# An antibody Fv against bacterial DNA polymerase subunit beta

The starting design is an antibody Fv that sits across two neighbouring surfaces of bacterial DNA polymerase subunit beta: a hydrophobic patch and a charged loop.

Target sequence: MEQIQEFCQRWQVTEFALFGSVLRDDFRTDSDIDILITFSPTAKRGLTETLQMRDELQAIFNRPVDLIVKAAIERSENWLRRKNILESAQVIYAA

Starting design: VH: QVQLVQSGAEVKKPGASVKVSCKASGYTKGLQIIHWVRQAPGQGLEWMGYIIDIIGLPKYNEKFKGKATMTSDTSASTAYMELSSLRSDDTAVYYCARQLDSEDAMEYWGQGTTVTVSS VL: DIVMTQSPSTLSASVGDRVTITCKASQSISKYLAWYQQKPGKAPKLLISDATNLQSGVPSRFSGSGSGTEFTLTISSLQPDDFATYFCQQRDKAPWTFGQGTKLEIK

Co-folded model of the target and the binder:
Amino acid sequence: MEQIQEFCQRWQVTEFALFGSVLRDDFRTDSDIDILITFSPTAKRGLTETLQMRDELQAIFNRPVDLIVKAAIERSENWLRRKNILESAQVIYAA
Amino acid sequence: QVQLVQSGAEVKKPGASVKVSCKASGYTKGLQIIHWVRQAPGQGLEWMGYIIDIIGLPKYNEKFKGKATMTSDTSASTAYMELSSLRSDDTAVYYCARQLDSEDAMEYWGQGTTVTVSS
Amino acid sequence: DIVMTQSPSTLSASVGDRVTITCKASQSISKYLAWYQQKPGKAPKLLISDATNLQSGVPSRFSGSGSGTEFTLTISSLQPDDFATYFCQQRDKAPWTFGQGTKLEIK
């Protein structure tokens, strides 16, 4: 928990949520960690920052991480994926 | 070498609560999941749930929701399980077990904590 | 919940015997089964993961087989150290249920 809090403070993440198999009965050693984040309005964000954040989280969890920005999924035309992620996500850190 | 050291035996009266600790030593990398398993006297093993230590996220066997509360203190490398509203049929040995990234099984086990509930 | 049923519940055998313990799942669990050994007063010890993967430090006389709904643990030549209770556990879907156990006793 402390590592996630430090990460969120440094990257100006206001919500950090989990979704996918980590919340389900079928979570295994080969499962990815699926993460949904919300940035502060003032955060520097872009492809470079997103890739660096994913790499840091992969080091924390020692496994592949699927990192999704909440604003991006809210704009997705894939309504089923949008619904499944937003309704199932569990917030574990909020600023 | 990973070792899990649990807190000592407890004798409790019905209606009390107990908090069992499970301290990990020995360094390993990766996601660590701490399972709790109980064994009533002369009985088999029963999975109670787990907690993912980095996240502090518990997942309970439905049978133990409301009875057990699983927490972790990552800075102390310690997991906890609290049993509330103890009854005589809660008398058992309670084990913690660690699952590491590389295994879909409980590779490392604590020595067990005997909880006895009697009037 | 996935029910795991072991047979036999108790097995009497002599040193040198070949011993087979069976674990049956109430639905397919693919390969996601573990075997544990437990001696009186001790914590369980992991023997086999993913149905067939022998753990480091476990003697090669232990082997596991099966997939889907039926699994076996085999001890090819029983040793005095092997008299214990054996449990299977499914790891496919929580709750991660154990079999009821097989007590292996000296004849």

Heavy-chain Leu31 and Ile55 cover the patch, which includes target Leu18, Phe27, Phe61 and Ile92. Along the loop, heavy-chain Lys59 pairs with target Asp25, light-chain Tyr32 and Asp92 hold target Arg28, and heavy-chain Asp104 hydrogen-bonds to target Thr29. Numbering is sequential along each chain.

All structures and effects described here come from computational predictions of the interface, not from measurements. Each variant is compared with the parent sequence, the best design up to that point.

## The target's loop and the rim of the patch

What do heavy-chain E103M and light-chain Y32T do? Predicted affinity is far lower. In the parent, Glu103 in CDR-H3 only grazes target Thr29, while Tyr32 in CDR-L1 lies against target Arg28. Losing that ring may be the cost, but the changes come together and the variant cannot be placed reliably on the target.

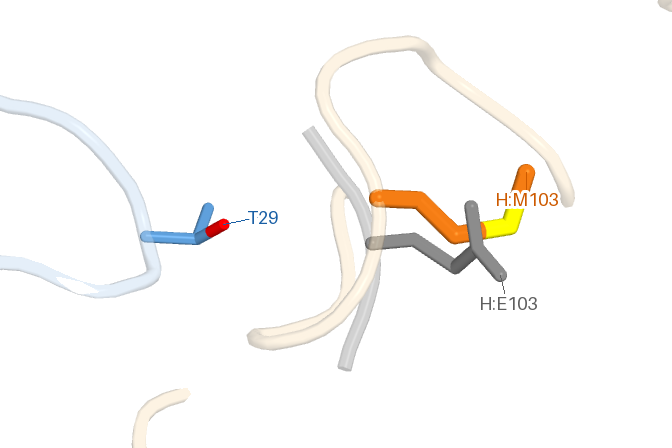
Heavy-chain E103M beside target Thr29, with the old side chain gray, the new one orange and the target blue. These views use one predicted model apiece and draw its polar contacts as dashes; the text goes by what most predictions agree on, which may be fewer bonds.

How does heavy-chain L57M fare? It lowers predicted affinity sharply. Leu57 in CDR-H2 only brushes target Leu18, Val22, Leu23 and Gln90. With no dependable model of the methionine complex, these light contacts leave the large loss unexplained.

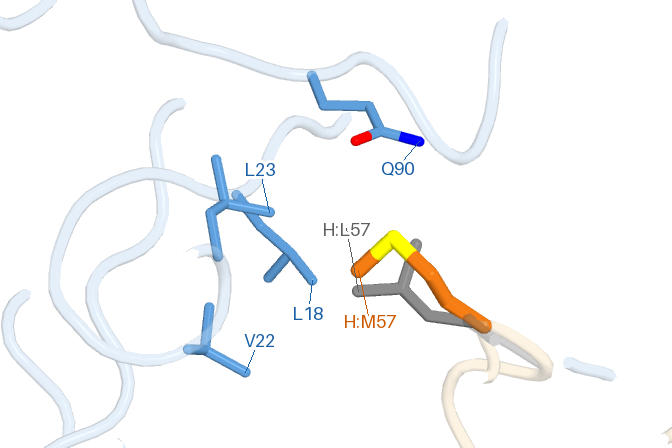
Heavy-chain L57M near target Leu18, Val22, Leu23 and Gln90.

What about heavy-chain D104Q with light-chain Y32E? Predicted affinity is much lower. Asp104 normally nestles against target Arg28 and Thr29, hydrogen-bonding to the threonine's backbone and side chain. The new arrangement is uncertain, but a longer, neutral glutamine may miss those bonds, and glutamate lacks Tyr32's flat face for the arginine.

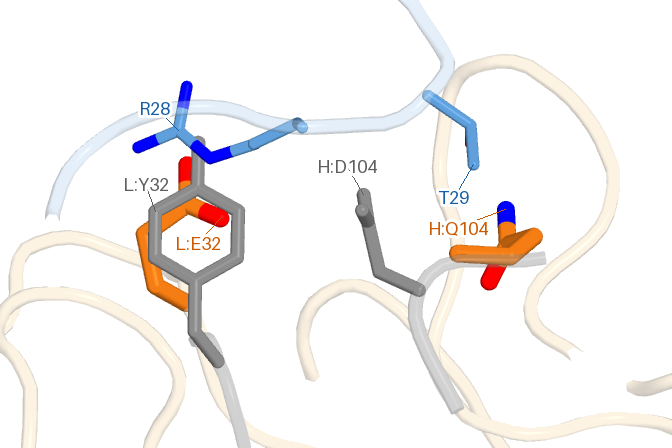
Heavy-chain D104Q and light-chain Y32E beside target Arg28 and Thr29.

What happens with light-chain Y32R and R91K? The pair has lower predicted affinity. Tyr32 supports target Arg28, which Arg91 in CDR-L3 just reaches. No trustworthy structure emerges, though an extra positive charge could repel the target's arginine.

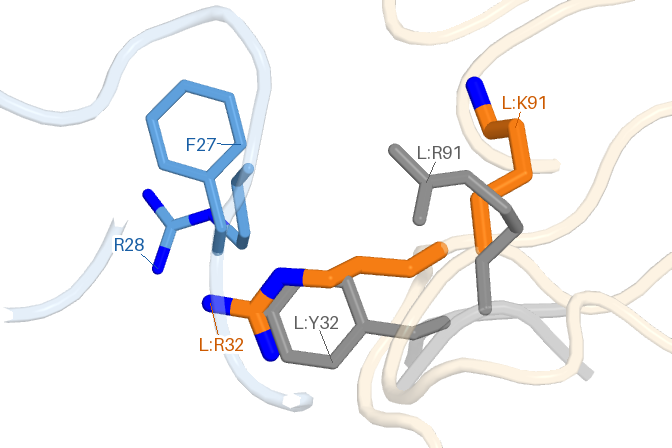
Light-chain Y32R and R91K near target Phe27 and Arg28.

How does CDR-H1 respond to heavy-chain G30N and L31D? Predicted affinity falls. Gly30 skims target Phe61 and Asn62, and Leu31 rests on target Phe27 and Phe61. Burying a charged aspartate against those rings is probably costly, although the variant's position is unresolved.

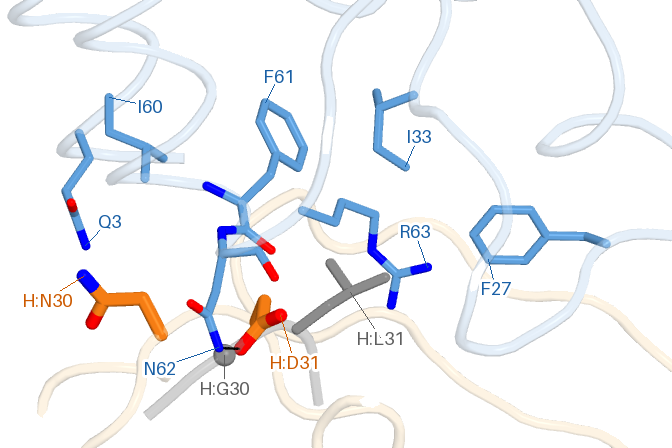
Heavy-chain G30N and L31D near target Phe27, Phe61 and Asn62.

And heavy-chain I54V with K59Q, in CDR-H2? Predicted affinity drops steeply. In the parent, Ile54 shares a backbone hydrogen bond with target Met1, and Lys59 forms a salt bridge with target Asp25. Valine could keep the first, but glutamine cannot make the second, a plausible cause that the uncertain model cannot confirm.

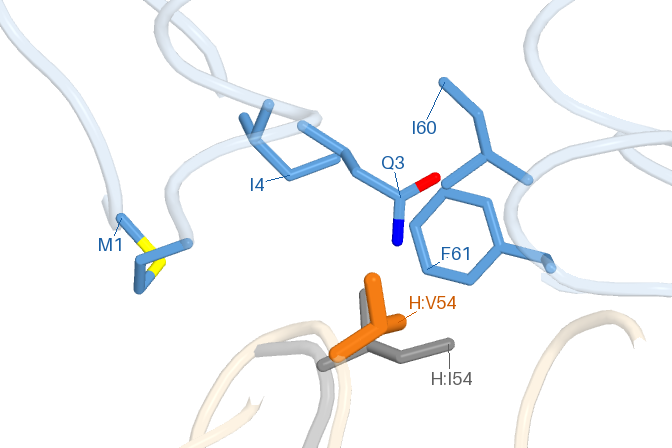
Heavy-chain I54V near target Met1, Ile4, Ile60 and Phe61.

## CDR-L3 at the charged loop

Where do heavy-chain K29Y and light-chain R91D lead? Predicted affinity is about the same. Tyr29 settles against target Asn62 and Asp91 makes a backbone hydrogen bond with target Arg28, where both old residues made only glancing contact. Heavy-chain Asp104 gains a salt bridge to that arginine, while CDR-H3 gains some hydrogen bonds and loses others. These shifts may cancel, and neither change is kept.

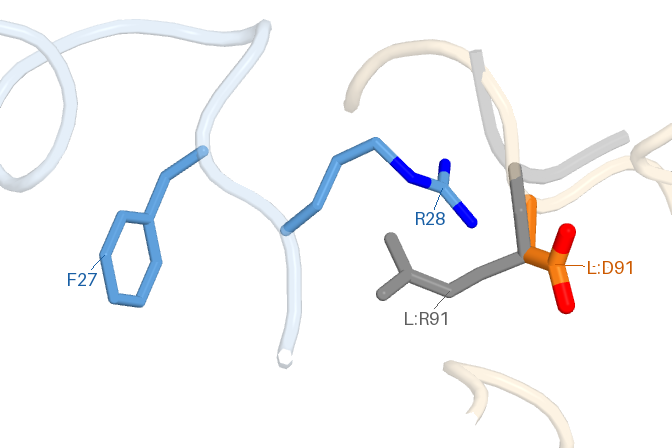
Light-chain R91D beside target Phe27 and Arg28.

What is the effect of light-chain D92Y and A94R? They give far lower predicted affinity. Asp92 forms a salt bridge with target Arg28, and Ala94 tucks against target Asp25, bonding backbone to backbone. Tyrosine removes the charge and arginine may crowd the loop, though no reliable complex shows this.

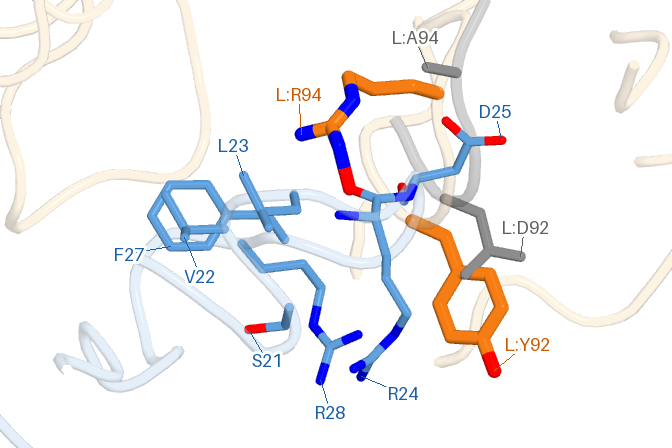
Light-chain D92Y and A94R near target Arg24, Asp25, Phe27 and Arg28.

## CDR-H2 and CDR-H3

What does heavy-chain I52M do? Predicted affinity is higher. Ile52 scarcely reaches target Val22 and Phe27, whereas methionine presses against Val22, and heavy-chain Leu31 gains a backbone hydrogen bond with target Phe61. The longer, flexible side chain seems to fill spare hydrophobic space. This variant becomes the parent sequence.

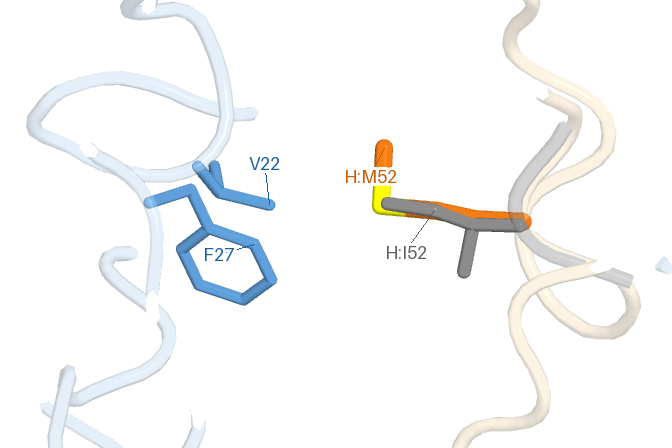
Heavy-chain I52M beside target Val22 and Phe27.

How do heavy-chain L100S and E103H compare? Predicted affinity is far higher, and both are carried forward. Old and new residues alike only graze target Thr29, so their own contacts do not explain it. Nearby, heavy-chain Asp104 trades close contact with that threonine for a salt bridge with target Arg28. CDR-H3 may settle differently, but neither change can be credited alone.

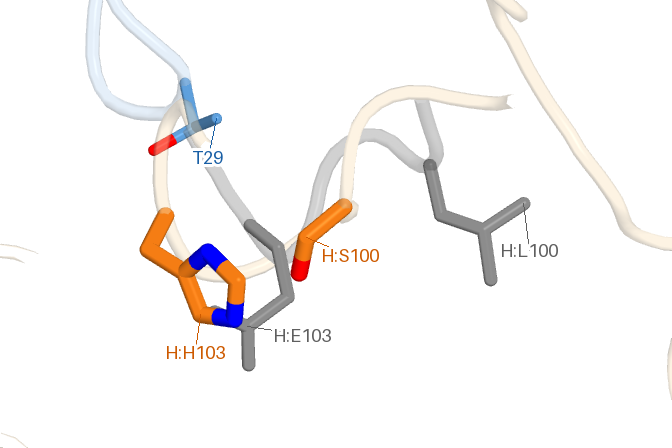
Heavy-chain L100S and E103H near target Thr29.

## Around target Arg28 and Phe61

What comes of two tryptophans, heavy-chain D104W and light-chain Y32W? Much lower predicted affinity results. Trp32 still lies against target Arg28, but Trp104 gives up aspartate's salt bridge to it and the hydrogen bond to target Thr29's backbone. Light-chain Asp92 loses its salt bridge too, and new hydrogen bonds elsewhere apparently cannot compensate.

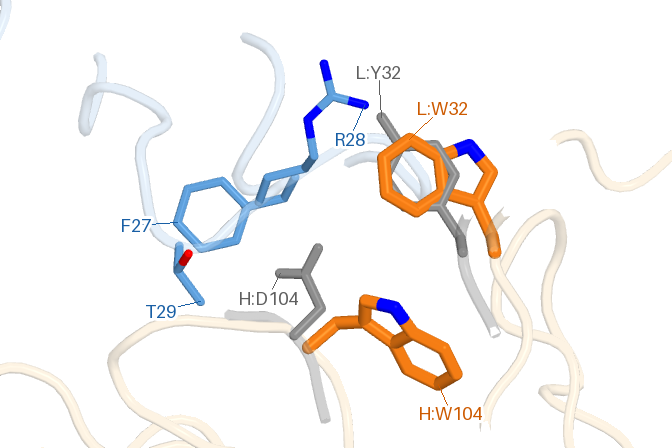
Heavy-chain D104W and light-chain Y32W near target Phe27, Arg28 and Thr29.

What if heavy-chain I54M accompanies light-chain Y32D? Predicted affinity is lower. Met54 keeps the backbone bond to target Met1 but loses isoleucine's contact with target Ile4, and heavy-chain Leu31 eases off target Phe61. Asp32 replaces ring contact with a salt bridge to target Arg28, yet light-chain Asp92 loses its own, suggesting an exchange of partners with little gain.

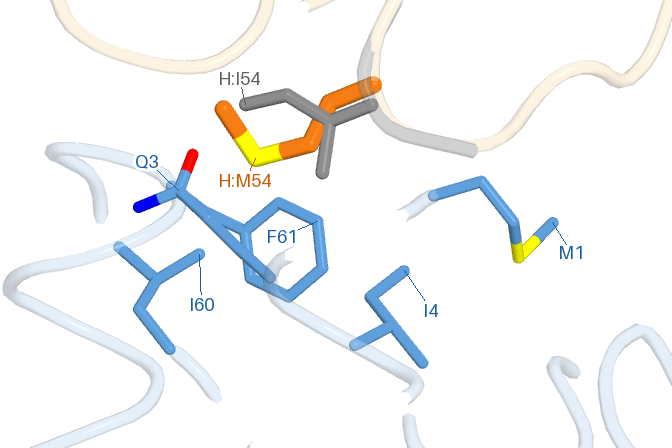
Heavy-chain I54M near target Met1, Ile4, Ile60 and Phe61.

How about heavy-chain G30S with I55G? Predicted affinity falls a long way. Ser30 stays peripheral, like the glycine it replaces. Ile55 covered target Leu18, Phe61 and Ile92, and Gly55 has no side chain to do so, which likely matters more. Neighbouring heavy-chain Ile54 also loses its bond to target Met1.

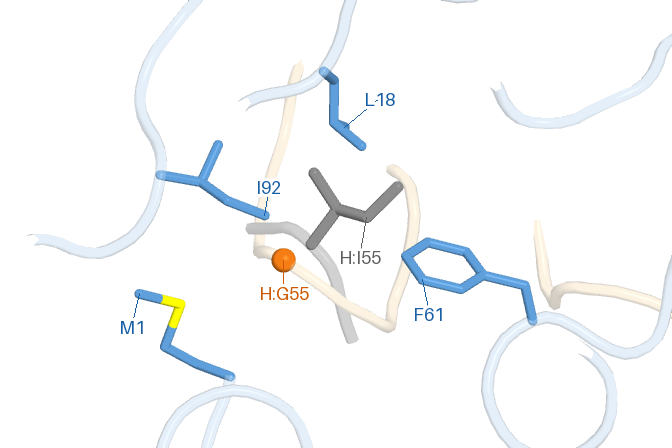
Heavy-chain I55G near target Met1, Leu18, Phe61 and Ile92.

What follows from light-chain Y32F and R91S? Predicted affinity rises, and both join the parent sequence. Phe32 keeps a ring against target Arg28. Ser91 gives up a backbone hydrogen bond to that arginine but removes a positive charge close to it. Light-chain Ala94 regains its backbone bond with target Asp25, while heavy-chain Asp104 loses its salt bridge. Reduced repulsion may help, although the earlier pair containing R91D also removed this charge without a net gain.

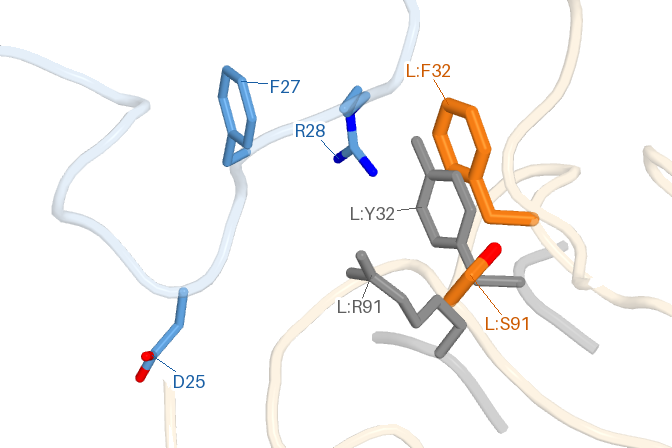
Light-chain Y32F and R91S near target Asp25, Phe27 and Arg28.

How do heavy-chain K59N and S100N turn out? Predicted affinity is far lower. The shorter, neutral Asn59 loses the salt bridge to target Asp25 and merely brushes target Arg24. Asn100 loses serine's backbone hydrogen bond with target Thr29, and CDR-H1 loosens around target Phe27 and Arg63. Either change could be responsible.

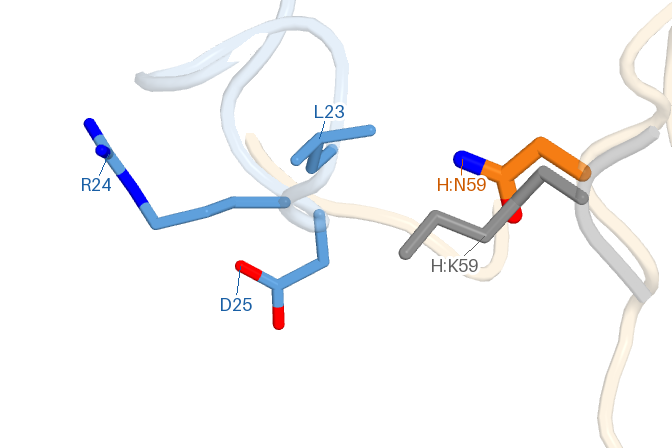
Heavy-chain K59N near target Leu23, Arg24 and Asp25.

## The whole interface

The best design combines heavy-chain I52M, L100S and E103H with light-chain Y32F and R91S. Its predicted affinity is far higher than the starting design's, and its interface is modelled with confidence.

Final design: VH: QVQLVQSGAEVKKPGASVKVSCKASGYTKGLQIIHWVRQAPGQGLEWMGYIMDIIGLPKYNEKFKGKATMTSDTSASTAYMELSSLRSDDTAVYYCARQSDSHDAMEYWGQGTTVTVSS VL: DIVMTQSPSTLSASVGDRVTITCKASQSISKFLAWYQQKPGKAPKLLISDATNLQSGVPSRFSGSGSGTEFTLTISSLQPDDFATYFCQQSDKAPWTFGQGTKLEIK

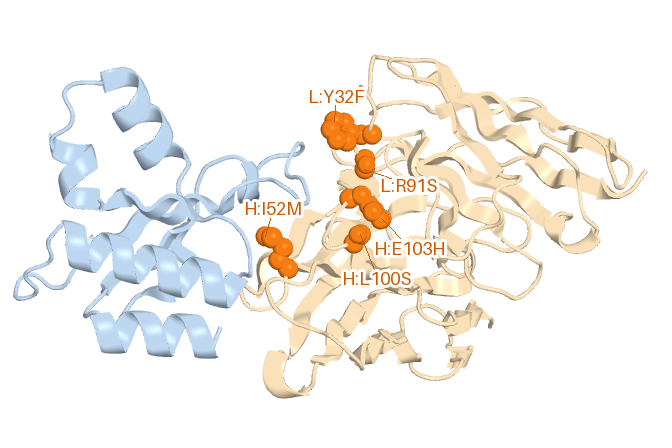
The final complex, with the target pale blue, the binder pale orange and side chains that differ from the start as orange spheres.

Over the target's patch, the predictions favor substantial hydrophobic side chains: heavy-chain Leu31, Ile33, Met52, Ile54 and Ile55. Fit matters too, since methionine is favored at heavy-chain position 52 but disfavored at 57.

Along the loop, they favor complementary partners: heavy-chain Lys59 for target Asp25, light-chain Asp92 and an aromatic Phe32 for target Arg28, and CDR-H3 hydrogen bonds from Gln99, Ser100, His103 and Asp104 for target Thr29. Small residues appear to suit light-chain positions 91 and 94.

Mostly on the evidence of paired changes, the predictions argue against adding positive charge near target Arg28, removing the salt-bridge partners, enlarging heavy-chain Asp104, or replacing the hydrophobic residues over the patch with aspartate or glycine.